Scientist: The target is a molybdopterin-binding oxidoreductase from Actinomycetes, possibly just one domain of it, and the binder is a nanobody.

Target sequence: MRRSWAQRAPVKTQSRIDTPRPFSQRPAGPVAVAGVAWAQHRGIARVEVRADGGPWREARLGAADGVDTWRHWMWPWEAPPGRHTLEVRATDGRGEVQPERRTGTLPDGATGWHSVTVDVRA

Starting nanobody: QVQLQESGGGLVQAGGSLRLSCAASAAGLRIDAMGWYRQAPGKERAAAAAAYSDGSTNAADSVKGRFTISRDNAKNTVYLQMNSLKPEDTAVYYCAAYAGGGGYRSYWGQGTQVTVSS

The two are predicted to dock like this:
Amino acid sequence: MRRSWAQRAPVKTQSRIDTPRPFSQRPAGPVAVAGVAWAQHRGIARVEVRADGGPWREARLGAADGVDTWRHWMWPWEAPPGRHTLEVRATDGRGEVQPERRTGTLPDGATGWHSVTVDVRA
Amino acid sequence: QVQLQESGGGLVQAGGSLRLSCAASAAGLRIDAMGWYRQAPGKERAAAAAAYSDGSTNAADSVKGRFTISRDNAKNTVYLQMNSLKPEDTAVYYCAAYAGGGGYRSYWGQGTQVTVSS
Repeated sequence: MRRSWAQRAPVKTQSRIDTPRPFSQRPAGPVAVAGVAWAQHRGIARVEVRADGGPWREARLGAADGVDTWRHWMWPWEAPPGRHTLEVRATDGRGEVQPERRTGTLPDGATGWHSVTVDVRA
Repeated sequence: QVQLQESGGGLVQAGGSLRLSCAASAAGLRIDAMGWYRQAPGKERAAAAAAYSDGSTNAADSVKGRFTISRDNAKNTVYLQMNSLKPEDTAVYYCAAYAGGGGYRSYWGQGTQVTVSS
């Protein structure tokens, strides 16, 4: 069977939060916030996470298998009770930081920060 | 980018049922999760239930067994079937969607009032 052309991968930096899931509920205390980041041909130099608009904190990056593979990341978070918004951004291997918002026409492989809303029980 | 329209709220006697609907218009964005939050008088807005694109769902302990969330992916619509309603279920119910083309984020509806009388 002949394969069609593969869909072209985005050239822009991407990051996302895989855990915790959006709109999820979890107990207060330690949470491993985790996900992936990717920058085609440039690699990932840094991933940062913040809660509720606070200071950006550097996440731990997993081992690189090459510049064209997803980089796994993890950020240990001591989750206080309440509803929280977590945001992630990545910096590529050339030092360029993901912009907060995509500018330009919709829809595309936008580069804006992923965020998730999570509820934390006391 | 994403607009959410709730419907189905209203006044109902304790023990009764209501079904909430929320339709999302998402002009080319993917919607990976939809859910319902509620804000009771004097309380913070809190999660009630969520449905994910893989078919899984969750619900808060206070509504498990009484509320059922379902999703029609073709219509980008989420439903909340609320049975055995209690006065403490009185709240504004907000639809939420997790959507994006690249930068996923949460979007919120304007809310619909549910009032449960004794």

How does this design sit?

Colleague: All structures and outcomes here come from a predictive model, with no binding measured. Numbering runs sequentially along each chain, without an antibody scheme. The nanobody's A33, Y37, A96, Y98 and S106 surround F23 in a target loop, while CDR2 meets R21 and P22 of that loop. CDR3 runs along the target strand from H114 to T117, and the framework reaches the target's Q25, R83 and D119.

Scientist: Take Y52G with G101R. In CDR2, Y52 lies against the target's R21 and P22 and hydrogen-bonds to the P22 backbone. G101, in CDR3, only grazes the target's G109. What happens?

Colleague: The modelled interface deteriorates sharply, and no reliable pose emerges. Glycine gives up both the ring and the hydroxyl, a plausible cause, but the two substitutions cannot be separated here.

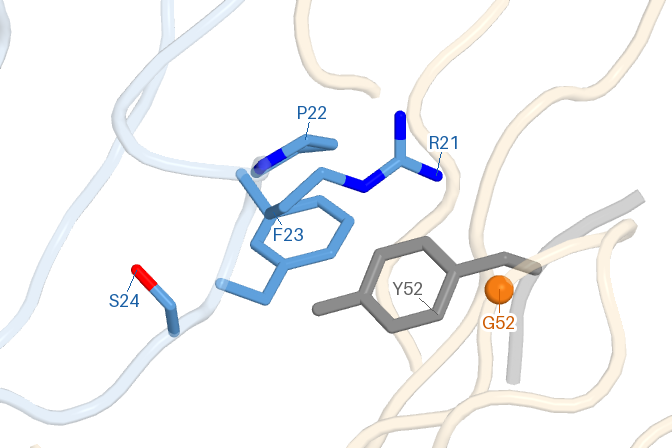
Y52G beside the target's R21, P22, F23 and S24, with the old side chain gray, the new one orange and target residues blue. In every panel, a dashed line is a polar contact in that particular model; a bond that most other predictions lack is treated as absent in the text.

Scientist: What about S106F? This CDR3 serine touches the target's F23 and hydrogen-bonds to its T117.

Colleague: That variant is far inferior by the score. The phenylalanine contacts the target's P22, F23 and T117 but cannot keep the hydrogen bond. Although the binder's N58 gains a bond to the F23 backbone, its Y37 loses hold of the target's R83 and D119. The ring probably nudges the framework out of place.

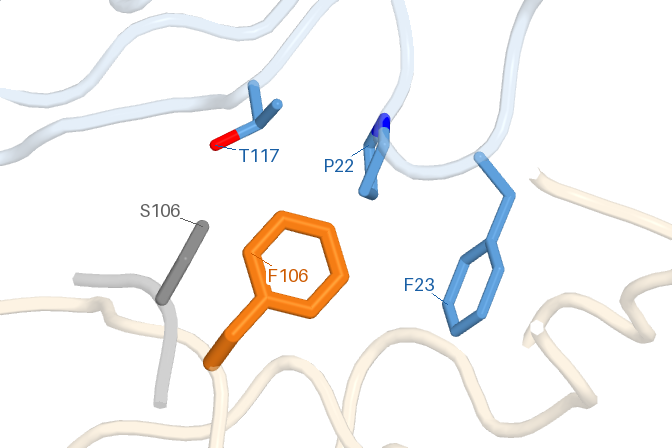
S106F with the target's P22, F23 and T117.

Scientist: How do D54W and Y104I fare together? D54, in CDR2, forms a salt bridge with the target's R21. Y104, in CDR3, rests on the target's H114 and pairs backbones with S115.

Colleague: The calculation strongly disfavors them and finds no dependable placement. Tryptophan cannot replace the charge pairing, and isoleucine may fit poorly against H114. Either could be responsible.

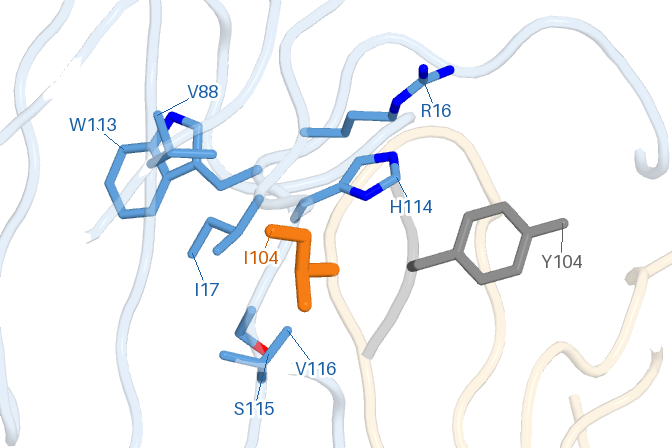
Y104I, overlaid on the earlier design's pose, with the target's R16, H114, S115 and nearby residues.

Scientist: And Y98N? The CDR3 tyrosine contacts the target's P22, F23 and V116 and hydrogen-bonds to the S115 backbone.

Colleague: This variant is predicted to bind more tightly and becomes the incumbent, the design to beat. Asparagine lets go of V116 but keeps the other contacts. The binder's A33 now reaches the target's P22, Y104 adds a backbone bond to S115, and G102 trades its bond to H114 for one to G112. A smaller polar residue may let the neighboring loops settle better.

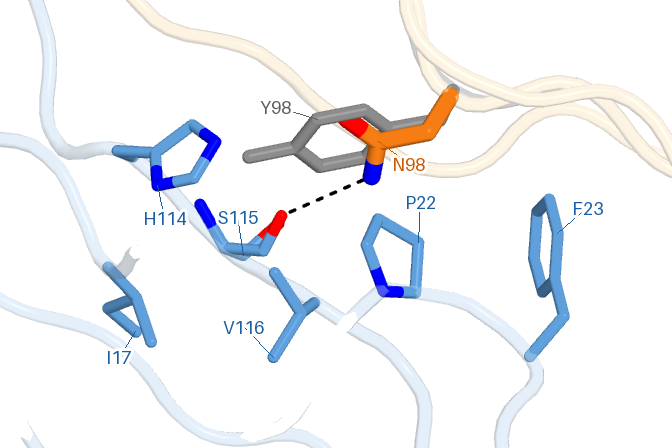
Y98N among the target's P22, F23, H114, S115 and V116.

Scientist: N58, in CDR2, only brushes the target's F23 and S24. What does N58Y do?

Colleague: The score is essentially unchanged, so the incumbent stays. Tyrosine lies against the target's S24 and Q25 and bonds to the Q25 backbone. Elsewhere, the binder's D32 gains a bond to H114 and A47 touches S24, but Y104 shifts its backbone pairing from S115 to W113, and W108 leaves T117. Gains and losses seem to cancel.

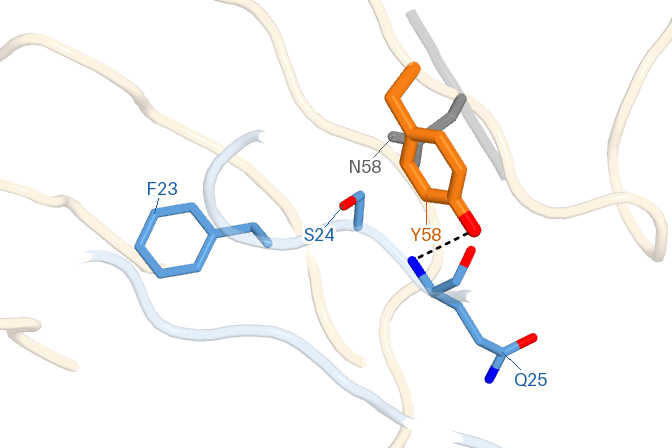
N58Y next to the target's F23, S24 and Q25.

Scientist: Consider D32E with G101Y. D32, in CDR1, hardly meets the target's P22, and G101 has no consistent partner.

Colleague: The modelled interface improves, and both substitutions carry forward. E32 forms a salt bridge with the target's R21, and Y101 leans on its R102, though the binder's G102 loses its bond to G112. Glutamate's extra reach and the ring's added surface could each help; their shares are unknown.

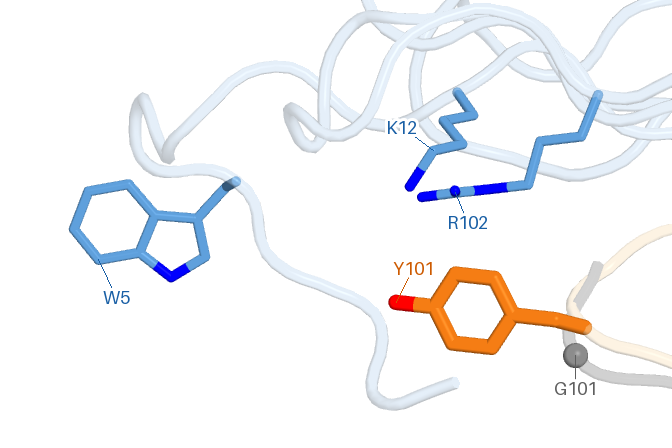
G101Y with the target's W5, K12 and R102.

Scientist: On this incumbent, what does S106W do to the serine's contacts with the target's F23 and T117?

Colleague: The variant is predicted to bind much more weakly, with no trustworthy pose. Tryptophan removes the hydroxyl and is probably too large for this spot, echoing phenylalanine.

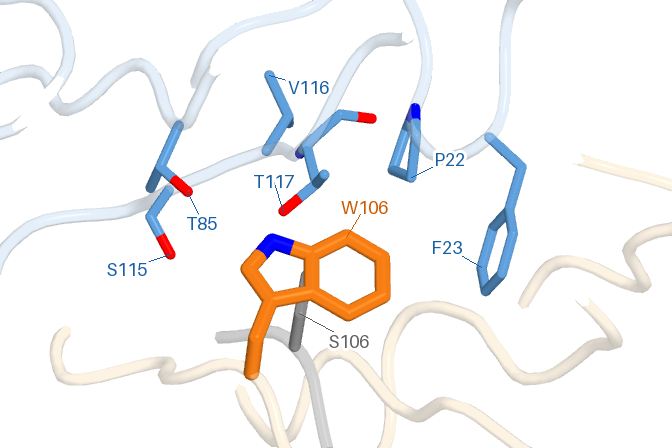
S106W amid the target's P22, F23, V116 and T117.

Scientist: Suppose Y52L is paired with D54G, replacing the ring on the target's R21 and P22 and the salt bridge to R21.

Colleague: By the score, that is greatly inferior, and the complex cannot be placed with confidence. Leucine offers no hydrogen bond to P22 and glycine no charge, so CDR2 presumably loses much of its grip. Neither substitution is isolated.

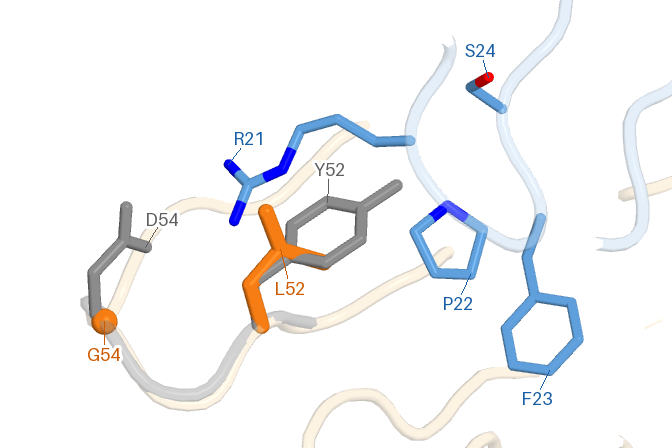
Y52L and D54G, overlaid on the earlier design's pose, near the target's R21, P22, F23 and S24.

Scientist: What about Y52W with N98W? Both old residues touch the target's P22. Y52 bonds to its backbone, and N98 also meets F23 and the S115 backbone.

Colleague: The pair is heavily disfavored by the calculation, and the pose is uncertain. Two tryptophans may overcrowd the P22 loop, and neither has its predecessor's hydrogen-bonding geometry. One alone might be enough to do the damage.

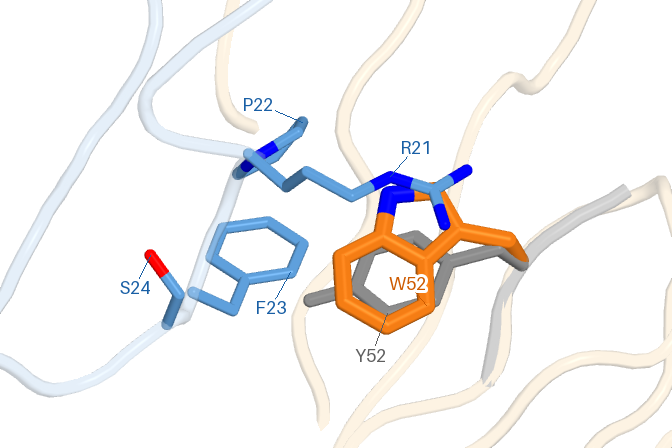
Y52W, overlaid on the earlier design's pose, beside the target's R21, P22, F23 and S24.

Scientist: N98Y restores the original residue, in place of the asparagine on the target's P22, F23 and S115. How does it compare now?

Colleague: It is predicted to bind more weakly, so asparagine stays. Tyrosine regains the target's V116 and adds a hydrogen bond to H114. However, the binder loses the E32 bridge to R21, the A33 contact with P22 and one Y104 bond to S115. In both backgrounds, the larger residue appears to cost its neighbors more than it contributes.

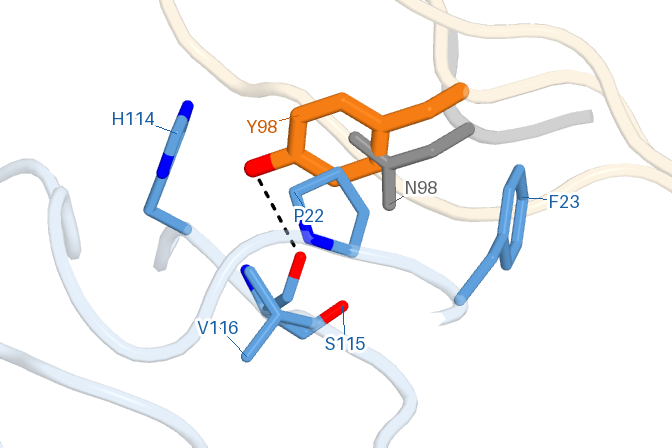
N98Y among the target's P22, F23, H114, S115 and V116.

Scientist: G35, in CDR1, makes only glancing contact with the target's F23. What comes of G35L?

Colleague: The modelled interface deteriorates severely, leaving no credible pose. The space above this glycine may be room that F23 needs, although leucine could also disturb the nanobody's own packing.

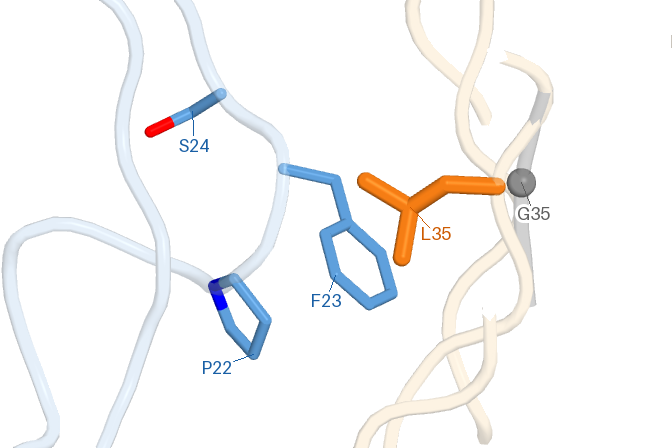
G35L, overlaid on the earlier design's pose, with the target's P22, F23 and S24.

Scientist: Take D54N with S106Y. The aspartate pairs with the target's R21, and the serine meets F23 and T117.

Colleague: This variant is far inferior by the score and has no settled pose. Asparagine keeps the size but drops the charge. Since large rings at binder position 106 already fare badly alone, this says little about D54N itself.

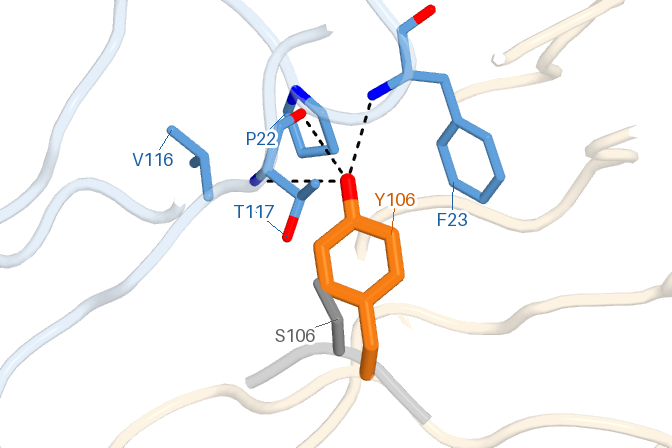
S106Y with the target's P22, F23, V116 and T117.

Scientist: And A50P with D54Y? A50, in CDR2, skims the target's P22 and F23, while D54 holds R21.

Colleague: The prediction is for much weaker binding, without a reliable arrangement. Proline could distort the strand leading into CDR2, and tyrosine forfeits the salt bridge. Their effects cannot be told apart.

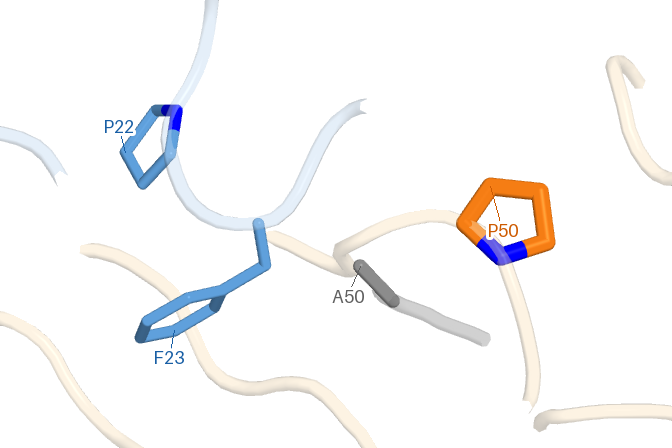
A50P, overlaid on the earlier design's pose, beside the target's P22 and F23.

Scientist: S106L puts an aliphatic side chain where serine touches the target's F23 and bonds to T117. What is the outcome?

Colleague: The calculation disfavors it by a wide margin. Leucine touches F23, but the T117 bond is gone. The binder's N98 loses F23, W108 loses T117, and E32 switches from R21 to H114. Every replacement at position 106 adds bulk and removes the serine hydroxyl, so either size or lost bonding may explain the pattern.

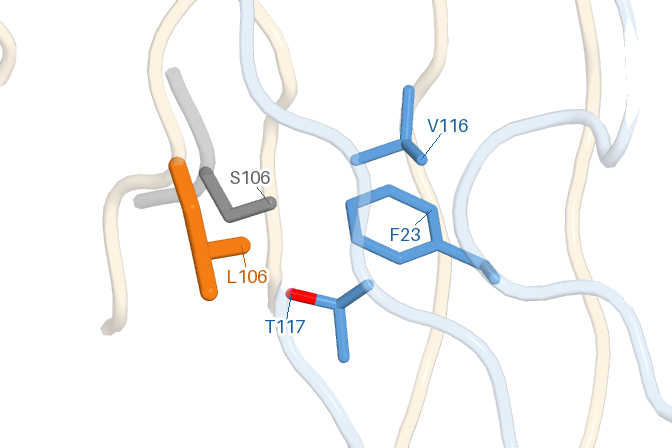
S106L near the target's F23, V116 and T117.

Scientist: What about Y101R with Y104E? Y101 leans on the target's R102. Y104 rests on H114 and bonds to S115 through its backbone.

Colleague: The variant is superior by the score and takes over as incumbent. E104 keeps those contacts and adds a salt bridge with the target's R16. The binder's E32 moves from R21 to H114, and S106 slips off F23. The new R101 sits near the target's R102, a like-charge pairing that explains no gain. The R16 bridge is therefore the likelier contributor, though it is not tested alone.

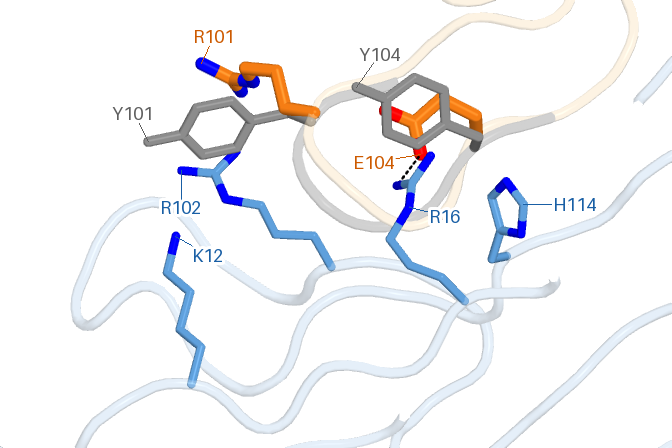
Y104E and Y101R with the target's K12, R16, R102 and H114.

Scientist: Consider R30D with A96K. R30, in CDR1, is near the target's similarly charged R16, and A96, in CDR3, sits against F23.

Colleague: The modelled interface deteriorates drastically, and no convincing pose remains. Aspartate ought to suit R16, whereas lysine pushes a long, charged chain toward a hydrophobic ring. I suspect A96K, but the pairing leaves that open.

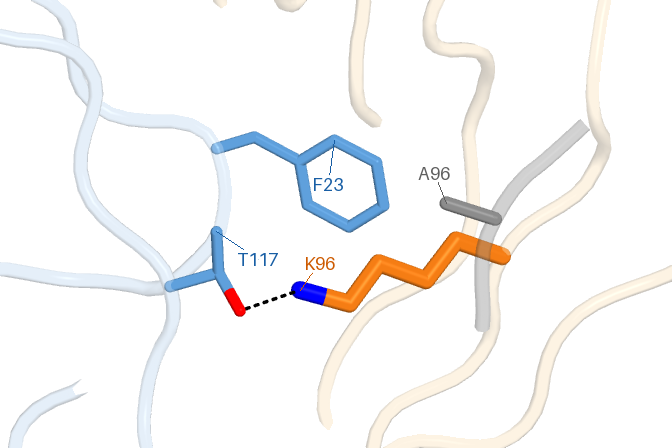
A96K beside the target's F23 and T117.

Scientist: How about D54W with R101I? The binder's D54 bridges to the target's R21, and its R101 lies near the target's R102.

Colleague: They are strongly disfavored by the calculation, again without a dependable pose. Isoleucine removes a possible repulsion, so the lost bridge or tryptophan's bulk seems the more likely cause. Every variant replacing D54 fares badly, though each carries another substitution.

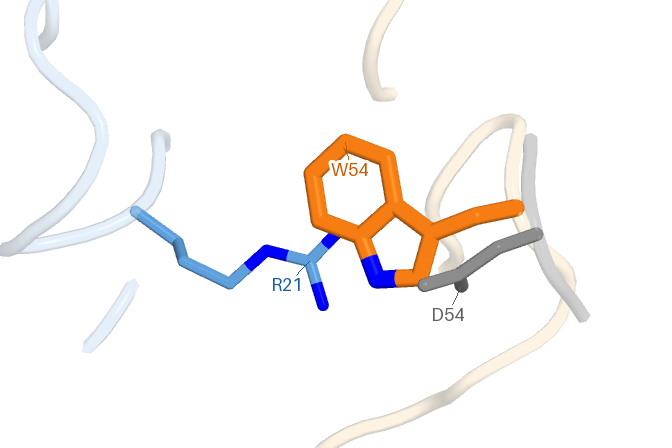
D54W, overlaid on the earlier design's pose, next to the target's R21.

Scientist: Which design comes out best overall?

Colleague: The one carrying D32E, Y98N, G101R and Y104E relative to the start. It is far superior by the score, and its predicted interface is confident. In this model E32 joins E104 in bridging to the target's R16.

Final sequence: QVQLQESGGGLVQAGGSLRLSCAASAAGLRIEAMGWYRQAPGKERAAAAAAYSDGSTNAADSVKGRFTISRDNAKNTVYLQMNSLKPEDTAVYYCAANAGRGGERSYWGQGTQVTVSS

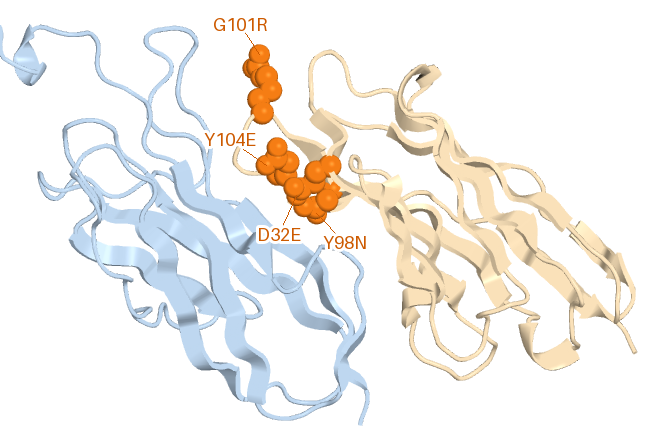
The whole final complex, with the target pale blue, the binder pale orange and side chains that differ from the start as orange spheres.

Scientist: So what does this target want from a binder?

Colleague: The predictions favor room for the target's F23, lined by the binder's small A33, G35, A50 and A96, with Y37 alongside and also bonding to the target's D119. They prefer asparagine to tyrosine at binder position 98, reaching the S115 backbone, and serine at 106, bonding to T117.

The target's arginines appear to suit acidic partners: D54 for R21, and E32 and E104 for R16, with the backbone of 104 paired to S115. The binder's Y52 is worth keeping against R21 and P22. Evidence for these positions comes from paired substitutions, so it is less certain. Binder positions 58 and 101 look more permissive.

The predictions argue against bulk around F23, especially at binder positions 35 and 106, against giving up the CDR2 hold on R21 and P22, and against adding local contacts that cost neighboring residues theirs.